# Side-chain replacements in a nanobody against an Actinomycetota AAA-type ATPase domain

How do you grip a surface that mixes large aromatic rings with flexible, positively charged arginines? Rings offer room for close packing, while arginines need polar partners to compensate for the water they give up. That is the problem at this site on an ATPase AAA-type core domain-containing protein from Actinomycetota, and the binder is a 126-residue nanobody.

Target sequence: MMRVSVVGNSGSGKTTLGRALAARLGVPHVELDGIYHQADWQPLPTEEFRALVDAATAAGGWVVDGNYSAVRDLVWARADTVVVLDPPRRTVMRQVILRTLRRVALRVELWNGNREQWRNLFARDPQESVVVWAWRRHSVYRERYLAMAADPMWRHLTFVRIRSRADARRLLDAGNAAAGL

Starting nanobody: QVQLQESGGGLVQAGGSLRLSCAASERIDDFAAVGWFRQGPGKEREFAAAISMSDGSTYYADSVKGRFTISRDNDKNTVYLQMNSLKPDDTAVYYCAAVDNASNIRHLGPAEVDYWGQGTQVTVSS

Predicted structure:
């Protein structure tokens, strides 16, 4: 394990795990979000983004966190391992609910007396509910990365699923062993 | 396999209107966002419009704001782009785009797009 792609849904902890793994392996940590987003949230042109990622992944070992389709071919062609953060649905839903409640609380403070925002959060059509959408999307995301893992194009990759803190510890312990050889 | 199929392109006079459709092979609310990019002659593919599947919020490039309207029909797995007050500068190949995960849909770049349609030509004559 020398060239690792760490992927996961937003808020899954991929940057935290990627940084820790890079430290254990003794290799650079490359955050794709940090390359892609420029000042004022402007994304890089695709060719420039690819050039920077190409340079960052061309030689040696590395840990790249993030999964942009525009650079997946570069990163995954060179990687030996893909680490998929797949936390339990309950963990993801807790984060979504807490984030949603904080947004509503901040909006109530900013727009004093607008209690209709609370009703809109909970009285919406189930198809449009952020909570219901996030519940369904967890399964969809899992199915999509399983399909990518089964694609013959990626058979040179070892896919490692991280579903718990114990899985993350086992991965990091394996990284120490690889570095200590 | 996710497939996106555009339709509704064609030739139109300046000031005219067109409506593009993007039919998806899967439920469109399985994505984080669905939208439209366009590529003019000799230019890079640029963001035009997107709709968030989580809450239905819509976002537009400044060049099309007020003239274009994105909408969805979840029952038909279709996203629409209503293009009004068309200008010759709107001449481009229009691509349907679907995104599994986006950190900032307001500033959606082409590198964040997970699935592309094949494109439909829109030509606006003066």

All structures here are predictions, and every change in binding is a model's assessment of them rather than a measurement. Numbering runs sequentially along each chain, with no antibody scheme. Each variant is built on, and compared with, the best design so far, called the parent.

## S57H and D100P

The binder's Ser57, in CDR2, has no stable contact with the target. Its Asp100, in CDR3, makes a backbone hydrogen bond with target Arg137, and both packs and forms a salt bridge with target Arg144.

Per the model, binding moves downward, and the complex cannot be placed reliably. Proline removes a charge and constrains the loop, making it the natural suspect, but this pair cannot separate the two replacements.

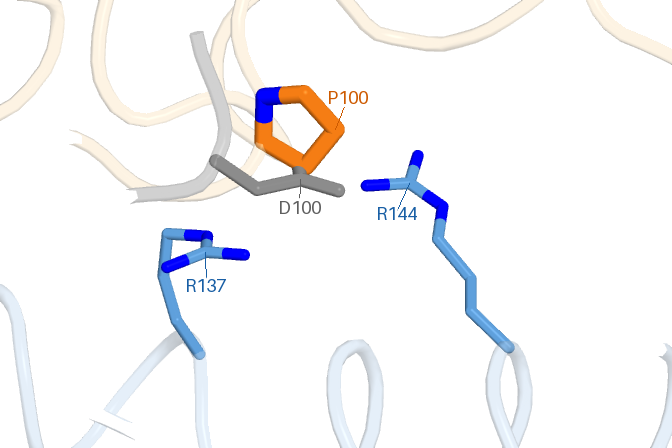
D100P beside Arg137 and Arg144, with the old side chain in gray, the new one in orange and target residues in blue. Dashes in these pictures mark polar contacts in a single prediction; the text follows the consensus of the predictions, so the two can differ.

## V113N

The binder's Val113, in CDR3, makes a backbone hydrogen bond with target Ser69.

V113N is likely detrimental to binding, and its docking is uncertain. Asparagine could in principle keep a backbone bond, so the contact alone does not explain this. Valine's branched, nonpolar side chain may help hold the loop in shape.

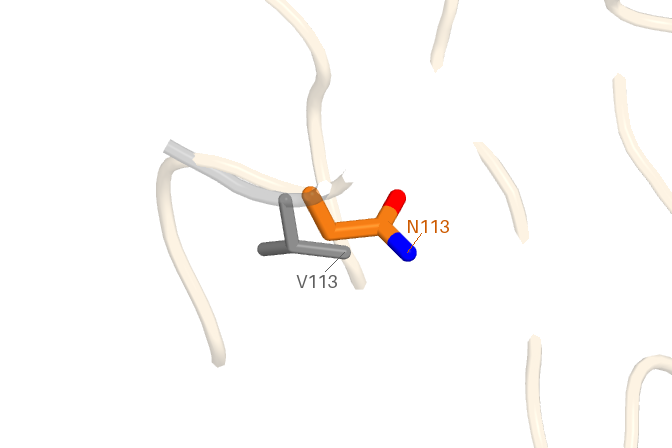
V113N in close-up, with no target residue near enough to draw.

## N104Y

The binder's Asn104, in CDR3, rests against target Trp41.

Predicted affinity stays about the same. Tyr104 touches both Trp41 and His37, while binder Asn101 gains contact with target Asn9 and binder Ala111 a backbone hydrogen bond with target Tyr36. The extra contacts bring no evident benefit, and the starting design remains the parent.

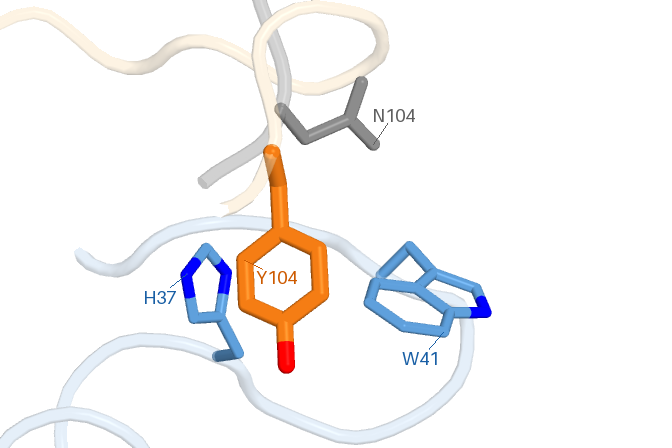
N104Y with target His37 and Trp41.

## D100P

Here proline alone replaces the binder aspartate that engages target Arg137 and Arg144.

All told, this variant is predicted to bind more weakly, again without a dependable pose. Proline is therefore enough to cause a loss without S57H. It has neither a carboxylate to pair with arginine nor a backbone NH, and either absence could matter.

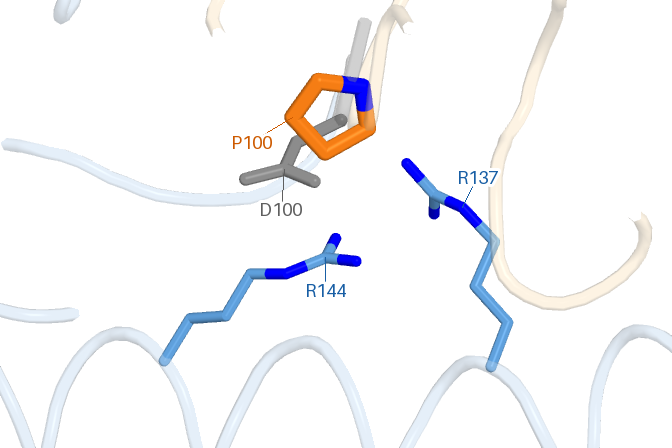
D100P with target Arg137 and Arg144.

## A32G and V113N

The binder's Ala32, in CDR1, lies against target Trp133, and Val113 has its backbone bond with target Ser69.

Modelled binding drops, and no convincing complex emerges. Glycine removes the methyl group at position 32, but V113N already scores poorly alone, so glycine's own effect is unknown.

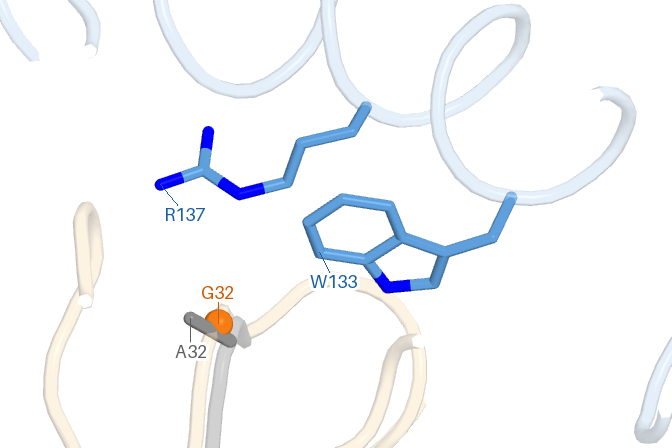
A32G with target Trp133 and Arg137.

## S52D and N101E

The binder's Ser52, in CDR2, makes no lasting target contact. Asn101, in CDR3, only grazes target Gly8, Asn9, Ser10 and Arg137.

The pair is likely beneficial for binding, and this variant becomes the parent. Glu101 packs against Asn9, hydrogen-bonds to the Ser10 backbone and forms a salt bridge with target Lys14. The binder's framework Glu44 also gains packing and hydrogen bonds with target Thr46, while Asp52 still has no regular partner.

A longer, charged side chain reaching backbone and lysine donors is a plausible explanation, although neither replacement is tested alone.

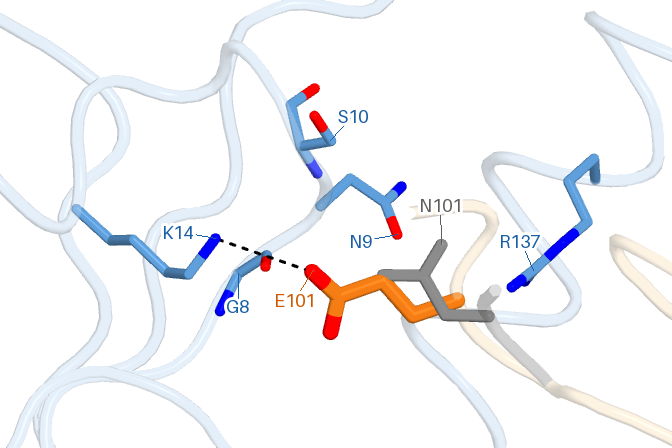
N101E with target Gly8, Asn9, Ser10, Lys14 and Arg137.

## D52E and E112D

The binder's Asp52 has no consistent target contact. Glu112, in CDR3, lies against target Tyr36 and Tyr68 and hydrogen-bonds to His37.

Predicted affinity goes down. Glu52 finds no partner, and the shorter Asp112 packs and hydrogen-bonds only with Tyr36. Binder His107 gains a hydrogen bond to target Gln42, but the Asp114 salt bridge to target Arg72, the Ala111 bond to Tyr36 and the Glu44 packing on Thr46 all disappear. The loss may reflect this wider rearrangement, and either replacement could be responsible.

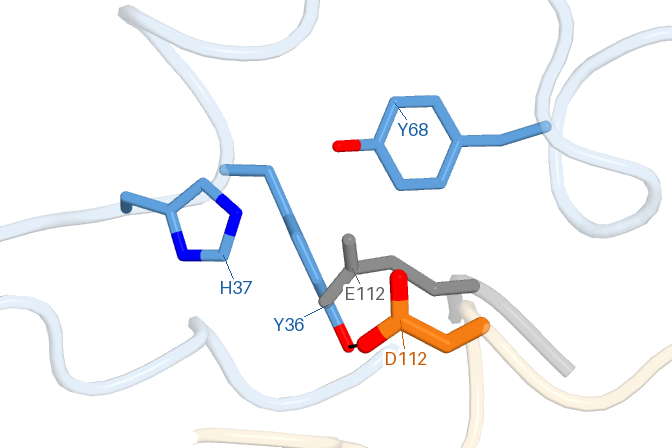
E112D with target Tyr36, His37 and Tyr68.

## N104Y on the Asp52/Glu101 parent

In this parent, the binder's Asn104 still sits against target Trp41.

Overall, the variant is expected to bind more weakly. Tyr104 touches only Trp41, and binder Glu44 loses its packing against target Thr46. The same replacement was neutral earlier, so its effect seems to depend on the background, perhaps because the loop now accommodates a ring less easily.

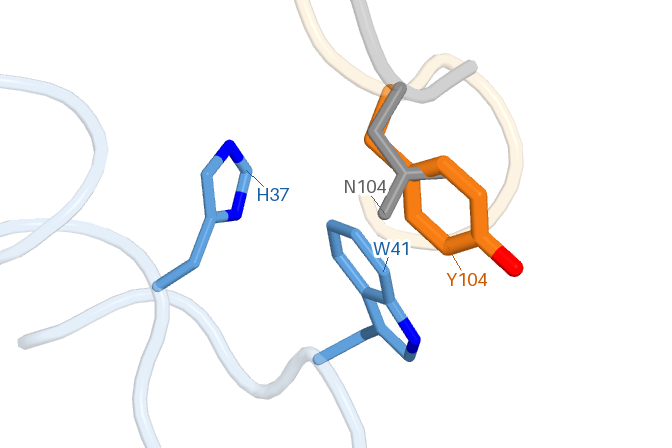
N104Y in the Asp52/Glu101 background, with target His37 and Trp41.

## E112S

Serine replaces the binder glutamate that contacts target Tyr36, His37 and Tyr68.

In the model, binding moves neither up nor down, and the parent is kept. Ser112 only brushes the two tyrosines, so glutamate's charge and reach appear dispensable. That makes lost reach a poor explanation for the D52E/E112D result. The packing of binder Glu44 on target Thr46 vanishes here too, so it is no reliable guide to the outcome.

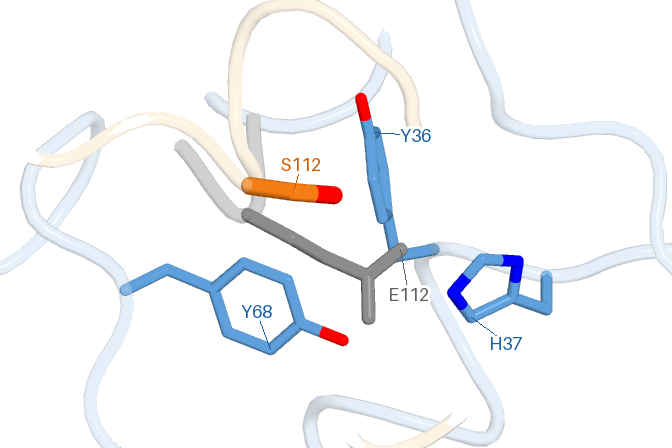
E112S with target Tyr36, His37 and Tyr68.

## S57H and N104Y

The binder's Ser57 has no settled target contact, and Asn104 touches target Trp41.

The combination is likely detrimental to binding. His57 finds no partner, and Tyr104 stays against Trp41. Binder Gly109 gains a backbone hydrogen bond with target Tyr36, but Glu44 loses both its packing and its hydrogen bonds with Thr46. Since N104Y alone is unfavorable on this parent, the loss need not involve histidine.

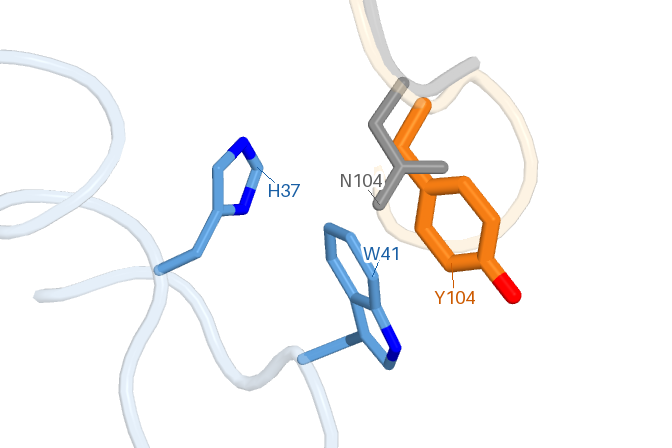
N104Y from the S57H/N104Y variant, with target His37 and Trp41.

## S57G

This replacement removes the side chain of binder Ser57, which has no persistent target contact.

Predicted affinity is essentially unchanged, so the parent stays. Gly57 likewise has no partner, although binder Asp29 gains a backbone hydrogen bond with target Arg136. The serine side chain apparently contributes little.

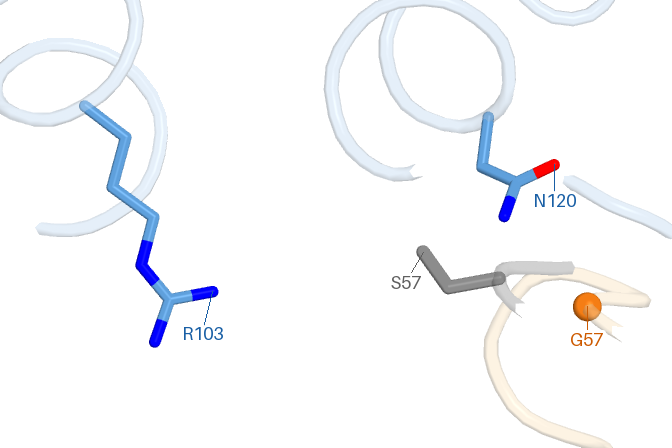
S57G with target Arg103 and Asn120.

## F31E

The binder's Phe31, in CDR1, packs against target Arg144.

Taken as a whole, the variant is predicted to bind far more weakly, and its position on the target is unresolved. An acid near arginine looks attractive, but the binder already has Glu26, Asp29, Asp30 and Asp100 in this region. Another carboxylate may crowd those charges while giving up a useful ring.

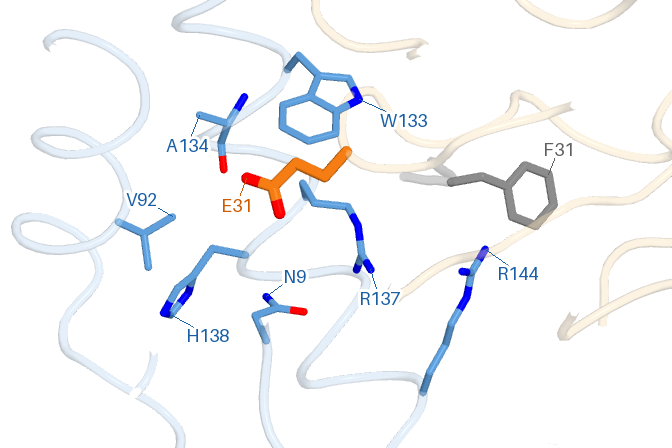
F31E laid onto the parent's pose, with target residues including Trp133, Arg137 and Arg144.

## S54M and N104Y

The binder's Ser54, in CDR2, touches target Trp133, and Asn104 touches target Trp41.

Computed binding moves downward. Met54 reaches target Val130 as well as Trp133, Tyr104 keeps the Trp41 contact, and binder Glu44 again loses its packing on Thr46. Methionine does not rescue N104Y, but its individual effect remains open.

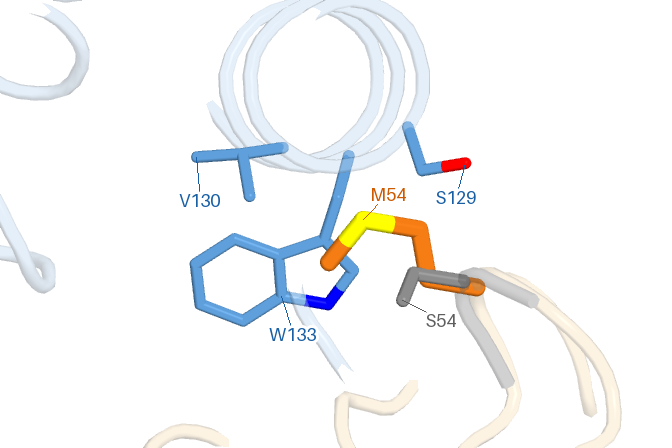
S54M with target Ser129, Val130 and Trp133, the parent laid onto the new pose.

## S54D

Aspartate replaces the binder serine that sits against target Trp133.

S54D is likely very detrimental to binding, and the model cannot settle on a complex. Although target arginines lie nearby, a carboxylate pressed against tryptophan may lose its water without reaching a compensating partner. It also adds charge close to the binder's own Asp52.

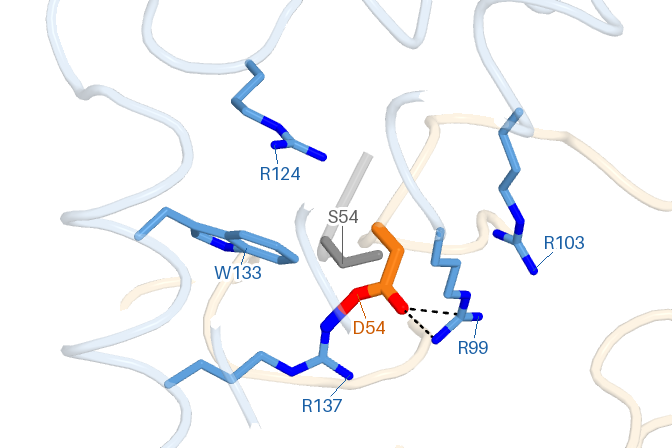
S54D with target Arg99, Arg103, Arg124, Trp133 and Arg137.

## M53V and V113R

The binder's Met53, in CDR2, packs against target Trp133, while Val113 makes its backbone bond with target Ser69.

Predicted affinity falls sharply, with no trustworthy pose. Valine shortens a hydrophobic contact at position 53, and arginine brings bulk and positive charge to position 113. Either could disrupt the fit, and their effects cannot be separated.

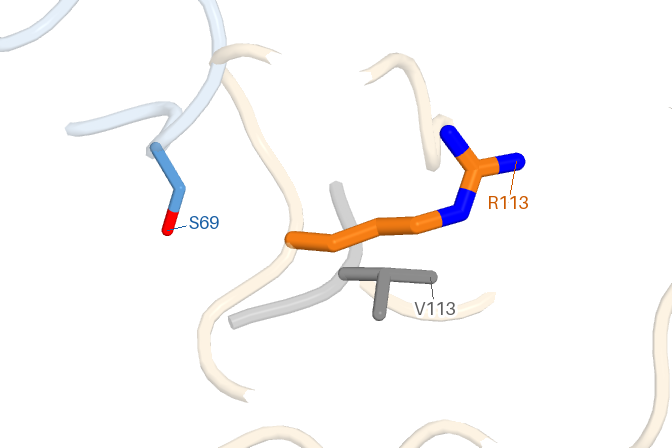
V113R laid onto the parent's pose, with target Ser69.

## F31H and D100E

The binder's Phe31 and Asp100 both pack against target Arg144. Asp100 also forms a salt bridge with it and a backbone hydrogen bond with Arg137.

All told, this variant is predicted to bind more strongly, and it becomes the parent. His31 makes a backbone hydrogen bond with target Trp133. Glu100 keeps the Arg144 packing and the Arg137 backbone bond, but its salt bridge is now with Arg137. Binder Ser103 gains contact with target Trp41, while Glu26 loses its salt bridge to Arg144.

The longer acid and smaller ring may fit better around the arginines, though this variant cannot divide the credit.

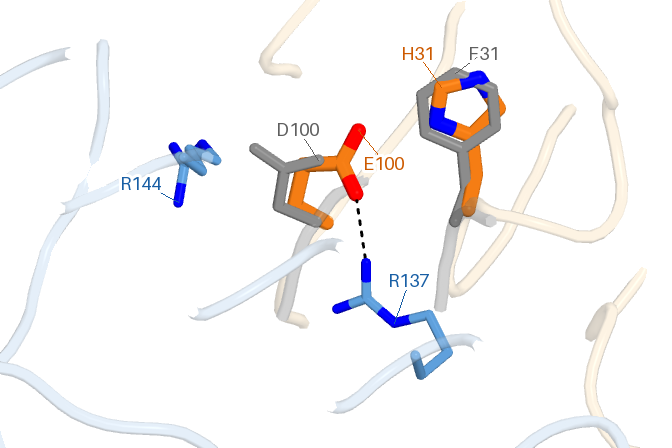
D100E and F31H with target Arg137 and Arg144.

## H31F

This reversion restores phenylalanine while keeping Glu100. The outgoing binder His31 has a backbone hydrogen bond with target Trp133.

Per the model, binding moves downward, so histidine stays. Phe31 keeps the Trp133 bond and packs against Arg144, and the Glu26 salt bridge returns. The contacts thus do not explain the result, but the comparison does isolate a preference for histidine when Glu100 is present.

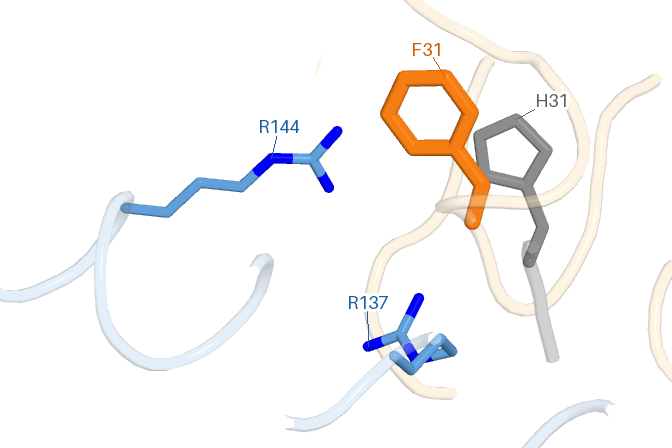
H31F with target Arg137 and Arg144.

## A32L

In the current parent, the binder's Ala32 makes only glancing contact with target Trp133 and Arg137.

A32L is likely beneficial for binding and is carried forward. Leu32 packs against Trp133, and binder Met53 regains contact with the same ring. Binder Ala111 also gains backbone hydrogen bonds with target Ser69 and Ala70. Leucine probably fills space that alanine leaves open, which may help seat the other loops.

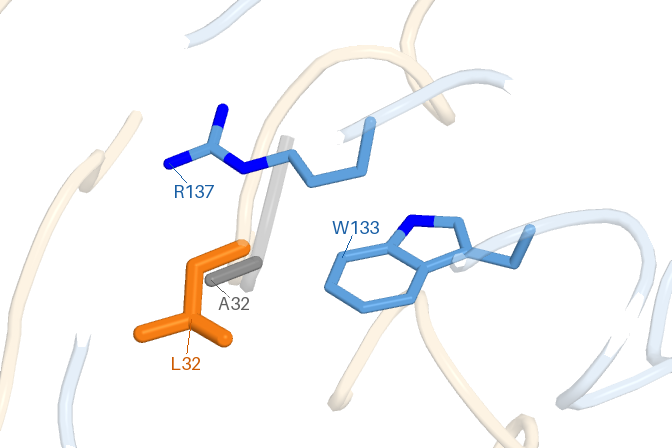
A32L with target Trp133 and Arg137.

## The resulting design

The best design carries F31H, A32L, S52D, D100E and N101E. It is predicted to bind far better than the starting nanobody, with moderate confidence in the modelled interface.

Final sequence: QVQLQESGGGLVQAGGSLRLSCAASERIDDHLAVGWFRQGPGKEREFAAAIDMSDGSTYYADSVKGRFTISRDNDKNTVYLQMNSLKPDDTAVYYCAAVEEASNIRHLGPAEVDYWGQGTQVTVSS

Some contacts shift along the way. Binder Glu100 now forms salt bridges with both Arg137 and Arg144, while Glu101 hydrogen-bonds to target Tyr141 and Tyr145 instead of pairing with Lys14.

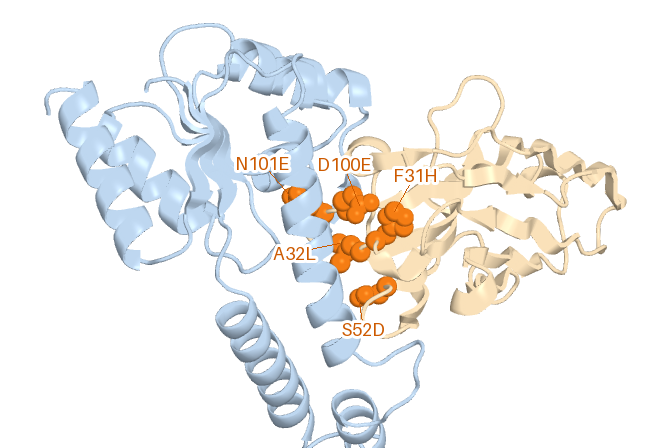
The final complex, with the target in pale blue, the binder in pale orange and side chains that differ from the start as orange spheres.

## What this target wants from a binder

The predictions favor uncharged packing around target Trp133, supplied by binder Leu32, Met53 and Ser54, with the clearest evidence for leucine. They also favor well-placed acids: Asp29 and Asp30 at target Arg136, Glu100 at Arg137 and Arg144, and Glu101 at Tyr141 and Tyr145. Alongside Glu100, histidine is preferred to phenylalanine at binder position 31.

The rest of CDR3 completes the modelled interface. Ser103, Asn104 and His107 contact target Trp41, Ala111 and Val113 make backbone bonds around target Ser69, and Asp114 pairs with target Arg72. Binder position 57 tolerates glycine, and position 112 tolerates serine.

The predictions argue most strongly against glutamate at binder position 31, aspartate at 54 and the M53V/V113R pair. They also disfavor proline at 100, asparagine at 113 and, once Asp52 and Glu101 are present, tyrosine at 104. Even on this arginine-rich surface, the model rewards negative charge only in particular places.